# Mutating a minibinder against a DUF2442 domain-containing protein

The surface that this binder covers on its target, a DUF2442 domain-containing protein, has two parts. One is a helical face bearing tyrosines and acidic side chains, and the other is a neighboring patch of strands and a loop. The 77-residue minibinder lays its second and third helices across both.

Target sequence: MASLLSCEFNMDTVCVELKFADGSIISIDCIAVENEVAKNMYQQSELDYLIYNDPIGYADLILNGNPEEYLKNVTDYSPLD

Starting binder sequence: DFSSRESLEELREFLNELLEIVEENAKDEEDEYIIRYIEMAINMVEKLLNGGNSERLRQYIGKRVPRILFLIAQKQQ

Co-folded model of the target and the binder:
Amino acid sequence: MASLLSCEFNMDTVCVELKFADGSIISIDCIAVENEVAKNMYQQSELDYLIYNDPIGYADLILNGNPEEYLKNVTDYSPLD
Amino acid sequence: DFSSRESLEELREFLNELLEIVEENAKDEEDEYIIRYIEMAINMVEKLLNGGNSERLRQYIGKRVPRILFLIAQKQQ
């Protein structure tokens, strides 16, 4: 895959957009991802936190990781309870 | 349903008041997390007020208000 030039949350489309040196763009639909992987309000808010504070980490999780497992691990321990 | 400028301005004022309350009572990292989340919501509302016209963003922000309130309520337990 070509070098990543940018990874930013686009508020107008509600997507995390990855732009690469070869001109290609990957667009992650944040609404669709949330509906598919987040099971409760703790998990939903954790996704939102990643989108805003670490969009690269969000993209890596969605594209290369296991988001359901991640969300279970960070919210089942319940430091936010 | 934040479909009008007036309703968005009311939401902005509400979120700013909520932010002030949480900031005044902040004690730990969970409170800082909630503060950041409210700030995120305020930024989205300001985007809509400053000429944004995204129905997707309006729907997105509408779902965040109950989540903010949920997080605050759970913290108080």

The target's helical face presents Y42, Y49 and Y52 along with the carboxylates of E34 and D48, while its loop presents M11 and D12. All structures and outcomes here are computed predictions, untested by experiment. Each mutant is made from the best binder so far, the incumbent, and compared with it.

## R36S

Binder R36, on helix 2, rests against target Y49. Shortening it to serine is computed to be neutral, so the starting design stays. Serine only grazes target Y49, Y52 and N53, which suggests that the arginine's packing contributes little.

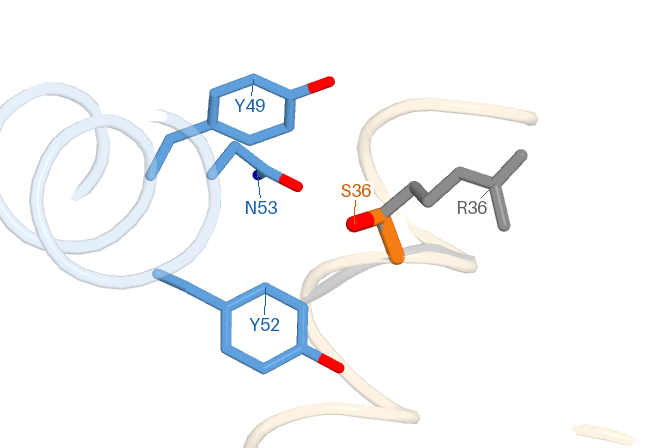
R36S near target Y49, Y52 and N53, with the old side chain in gray, the new one in orange and target residues in blue. Dashes in these pictures mark polar contacts in a single prediction; the discussion ignores those that don't recur across predictions.

## K47Y

Binder K47 lies against target M11 and forms a salt bridge with target D12. With tyrosine here, predicted binding is about the same, and the mutation is not kept. The ring packs against both residues and its hydroxyl can donate the hydrogen bond now made to target D12, so a positive charge appears dispensable.

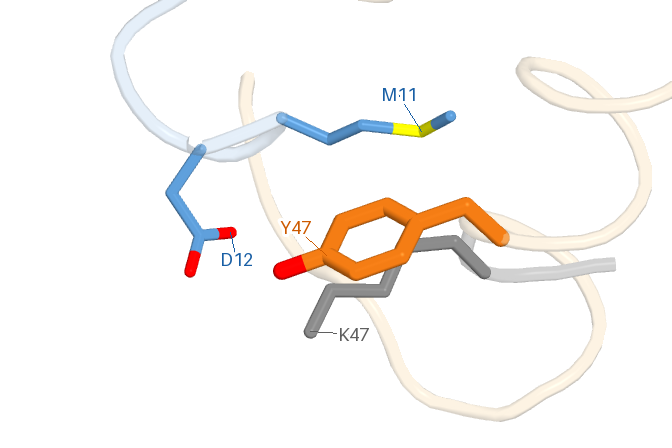
K47Y beside target M11 and D12.

## N43F/M44W

Binder N43 brushes target M11 and Y52, while binder M44 packs against both. The double mutant is expected to be a weaker binder and is dropped. It cannot be placed reliably on the target, so contacts offer no explanation. Two large rings may crowd the site, but neither is tested alone.

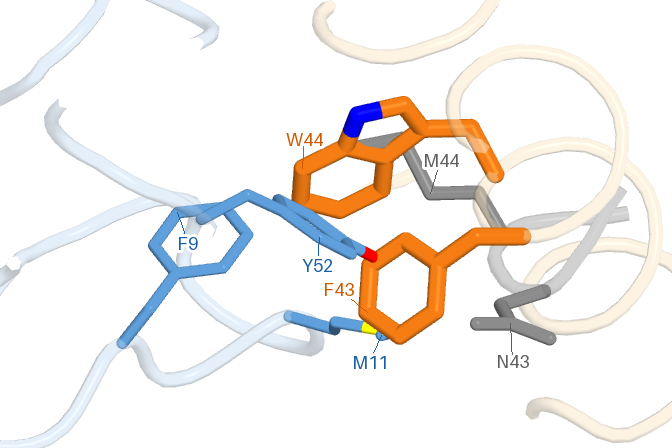
N43F/M44W laid onto the incumbent's pose, with target F9, M11 and Y52.

## K47G

Glycine removes the binder side chain that reaches target M11 and D12. The mutation is computed to be unfavorable and is discarded. No dependable bound arrangement emerges. Since tyrosine is tolerated, the position probably needs a side chain long enough to reach the target loop, or else suffers from glycine's tendency to destabilize helices.

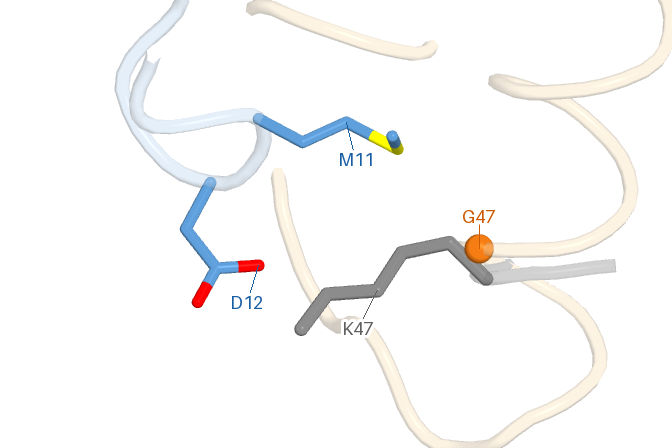
K47G with target M11 and D12.

## R36S/N43K/G52S

In the incumbent, R36 packs against target Y49, N43 skims target M11 and Y52, and loop residue G52 has no lasting contact. The triple mutant is expected to be a stronger binder and becomes the incumbent.

Binder K43 now hydrogen bonds to target Y52, and binder S52 to target D12, while binder S36 has little contact. Because R36S alone is neutral, the new hydrogen bonds are plausible sources of the gain, although their shares cannot be separated.

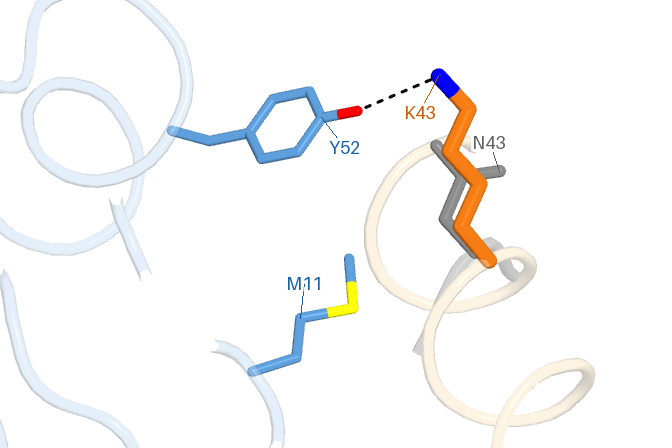
N43K next to target M11 and Y52.

## Y33M/S54H

Binder Y33 packs against target Y49 and hydrogen bonds to the backbone of target S45. Binder S54 sits against target D12 and bonds to its backbone. Replacing both is computed to be strongly unfavorable, and the incumbent stands.

The new side chains keep the packing but make neither backbone bond. The bonds from binder S52 to target D12 and from binder Y37 to target D48 also disappear. Histidine may disturb a loop fit suited to small residues, though this pair cannot assign the loss to one mutation.

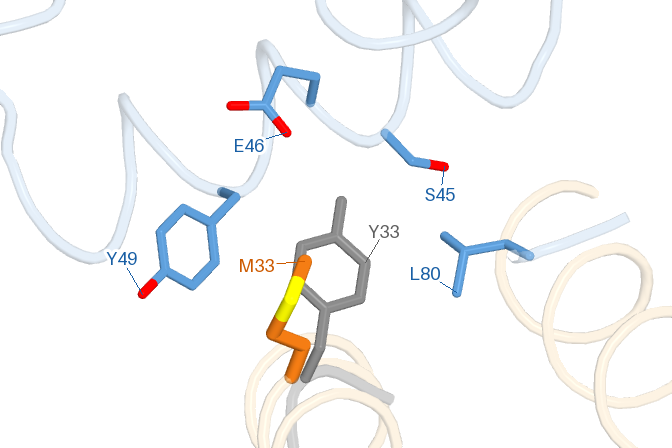
Y33M among target S45, E46, Y49 and L80.

## Y60R

On helix 3, binder Y60 contacts target V14 and D48, donating a hydrogen bond to the latter. The arginine mutant is expected to be a much weaker binder and is rejected. Yet arginine still touches target V14 and forms salt bridges with target E34 and D48. A likely reading is that this partly nonpolar site prefers a ring, and that the ion pairs do not repay the cost of stripping water from a charge.

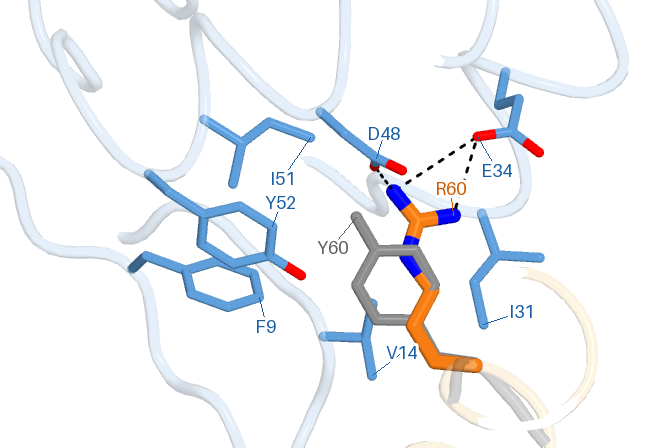
Y60R with target V14, E34, D48 and their neighbors.

## Y33L

This mutation replaces only binder Y33, with its packing against target Y49 and its bond to the target S45 backbone. Leucine is computed to be favorable and is carried forward.

It keeps the packing and gives up the bond. One turn along, binder Y37 shifts its hydrogen bond from target D48 to the target S45 backbone and gains contact with target Y49. The benefit may lie in how leucine and this neighbor fit together. The same shift occurs in Y33M/S54H, however, so it does not guarantee a gain.

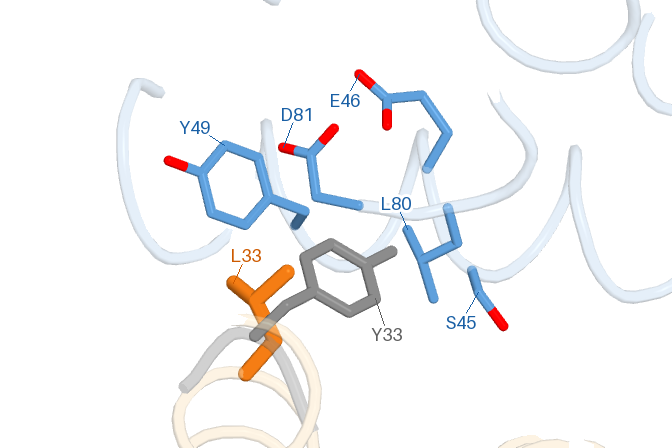
Y33L near target S45, E46, Y49, L80 and D81.

## Y60F

Binder Y60 now lies against target V14 and I31 and still bonds to target D48. Phenylalanine removes just its hydroxyl. The result is expected to be a stronger binder, and it takes over as incumbent. The ring contacts target F9, V14 and Y52. Together with Y60R, this suggests that nonpolar packing matters more here than a polar link to target D48.

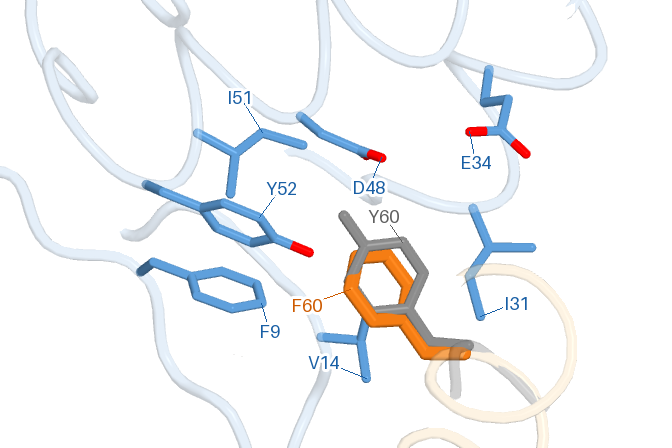
Y60F amid target F9, V14, I31, D48 and Y52.

## Y37L/R64L

Binder Y37 touches target S45, D48, Y49 and Y52 and bonds to the backbone of the first. Binder R64 forms salt bridges with target E34 and D48. The two leucines together are computed to be favorable, and both are kept.

Binder L37 packs against target S45, D48 and Y49, binder L64 against target D48, and binder M40 gains contact with target F9 and D48. Compact nonpolar side chains may fit this face well enough to outweigh the lost polar bonds. Neither mutation can be credited individually.

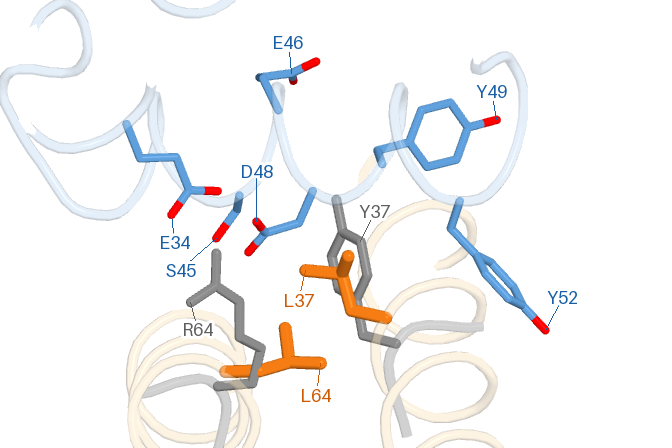
Y37L/R64L facing target E34, S45, D48, Y49 and Y52.

## R67K

Binder R67 pairs with target E34 and D48, packs against target M41 and Q44, and hydrogen bonds to that glutamine. Lysine leaves predicted binding essentially unchanged, so arginine stays. All of these interactions persist, which suggests that either long, positive side chain can serve.

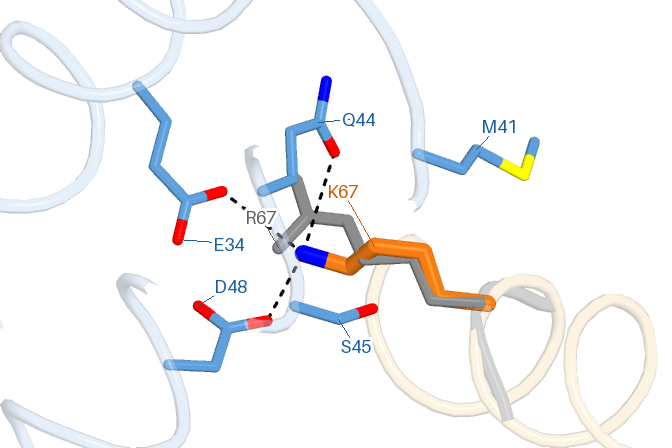
R67K with target E34, M41, Q44 and D48.

## Q59E/F60Y

Binder Q59 is at the edge of contact with target I31, and binder F60 rests on target V14. The pair is computed to be neutral and is not adopted. Glutamate packs against target I31, while tyrosine keeps the ring contact and restores the bond to target D48. That bond brings no evident benefit, although the two mutations could offset each other.

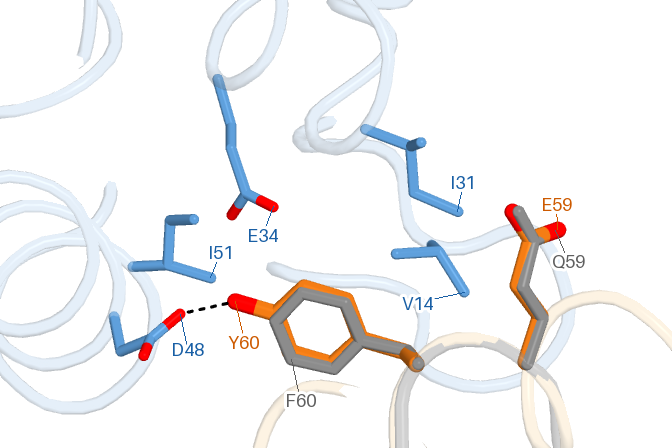
Q59E/F60Y beside target V14, I31 and D48.

## L37R/K63L

Binder L37 covers target S45, D48 and Y49, whereas binder K63 scarcely reaches target I31. This mutant is expected to bind about as well as the incumbent, which remains. Arginine packs against target S45 and Y49 and bonds to the serine's backbone, and the new leucine stays peripheral. The arginine's hydrocarbon stem may stand in for leucine at position 37.

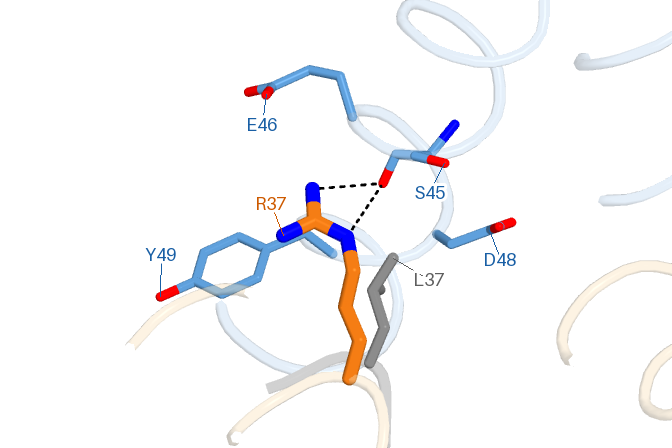
L37R near target S45, E46, D48 and Y49.

## L64N/R67H

Binder L64 lies against target D48, and binder R67 bridges target E34 and D48. A far weaker binder is expected from these mutations, and they are discarded.

Asparagine hydrogen bonds to target D48. Histidine retains the contacts with target M41 and Q44 but loses both salt bridges, as suits a shorter, mostly uncharged side chain. Lysine's tolerance fits a need for charge at 67, but the polar replacement at 64 may also cost something.

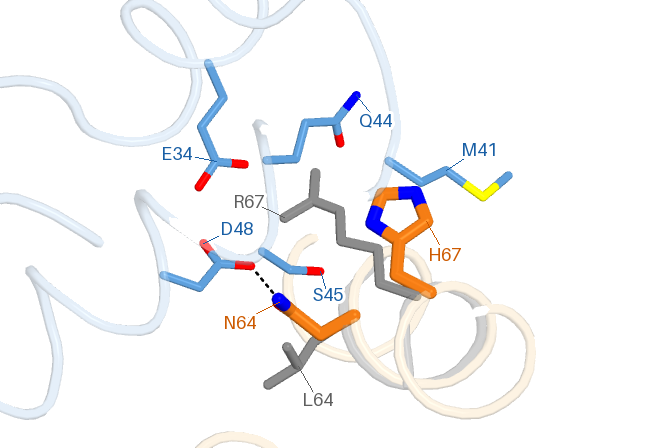
L64N/R67H with target E34, M41, Q44 and D48.

## Q59I

Binder Q59 makes only glancing contact with target I31. Isoleucine produces no appreciable computed change and is not retained. Its contact is just as marginal, so the added hydrophobic surface probably goes unused.

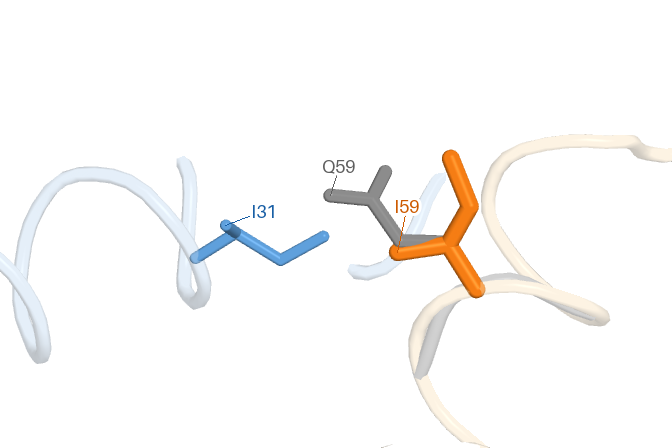
Q59I beside target I31.

## Q59A/F60Y/L64K

The incumbent's Q59 grazes target I31, its F60 touches target V14, and its L64 touches target D48. Changing all three is computed to be unfavorable, and the incumbent holds.

Alanine makes no steady contact, while tyrosine hydrogen bonds to target D48 and lysine forms a salt bridge with it. Earlier mutants with changes at 59, one including F60Y, are neutral, so suspicion falls on L64K without isolating it. Again, extra polar bonds to this aspartate bring no predicted gain.

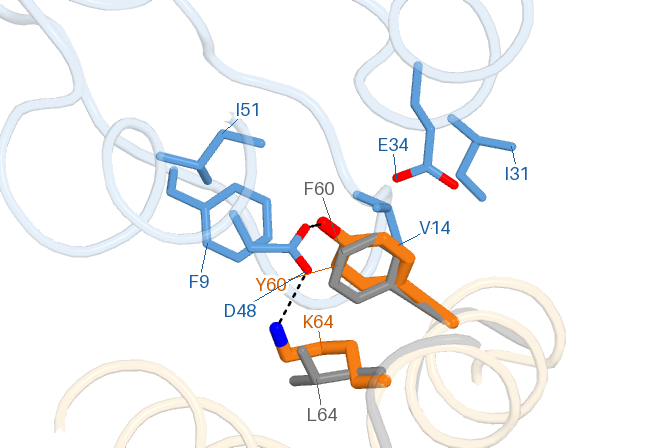
F60Y/L64K among target V14, I31, E34 and D48.

## L33Y

Binder L33, which packs against target Y49, reverts to the starting tyrosine. Predicted binding hardly moves, and leucine stays. Tyrosine contacts target S45 and Y49 and bonds to the backbones of target S45 and E46. Leucine's earlier advantage thus seems to depend on context, perhaps on binder Y37, which has since been replaced.

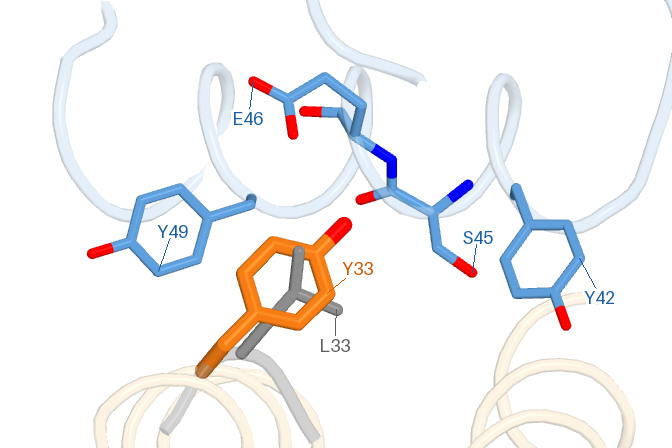
L33Y with target Y42, S45, E46 and Y49.

## P66A/F70W

Binder P66 lightly brushes target M41, and binder F70 packs against target M41 and Y42. The combination is computed to be neutral and is left aside. Each new residue has the same partners as its predecessor, so the larger ring apparently adds little useful packing.

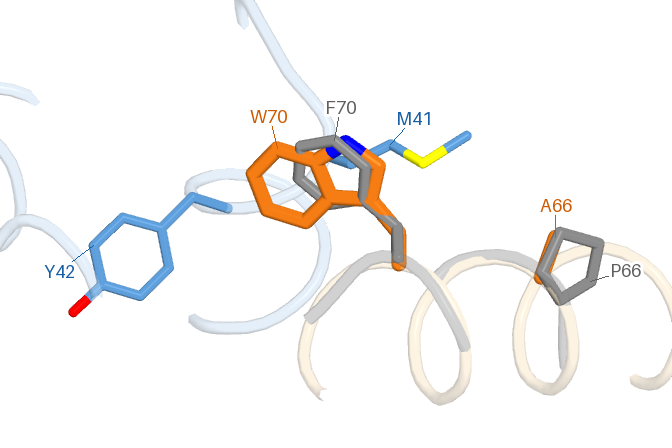
P66A/F70W next to target M41 and Y42.

## What the target wants from a binder

The best design overall is the incumbent established by Y37L/R64L. It carries Y33L/R36S/Y37L/N43K/G52S/Y60F/R64L and is expected to be a far stronger binder than the starting design, with a confidently modelled interface.

Final binder sequence: DFSSRESLEELREFLNELLEIVEENAKDEEDELIISLIEMAIKMVEKLLNGSNSERLRQFIGKLVPRILFLIAQKQQ

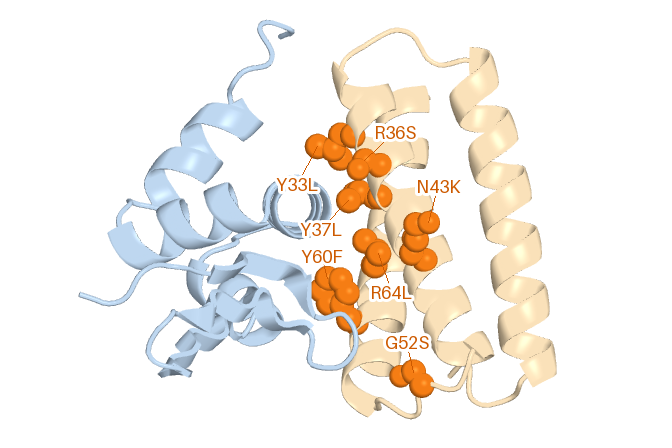
The final complex, with the target in pale blue, the binder in pale orange and side chains that differ from the start as orange spheres.

The predictions favor a largely nonpolar center. Binder L33, L37, M40 and L64 cover the target helix around D48 and Y49, and an aromatic ring at binder position 60 sits on target V14. Binder M44 and L57 meet target M11, while binder F70 and L71 meet target Y42. Positions 33 and 37 allow some variety, depending on their neighbors.

Around this center, the predictions favor a few polar anchors. Arginine or lysine at binder position 67 pairs with target E34 and D48. Binder serines 52 and 54 and a long side chain at 47 engage target D12. Binder R56 pairs with target D29, though no mutant tests it.

The predictions disfavor arginine at binder position 60 and glycine at 47. Evidence from combined mutations also counts against bulky rings at 43 and 44, Y33M with S54H, and polar residues at 64, especially with histidine at 67. Although this target face is acidic, an added salt bridge does not by itself make a stronger predicted binder.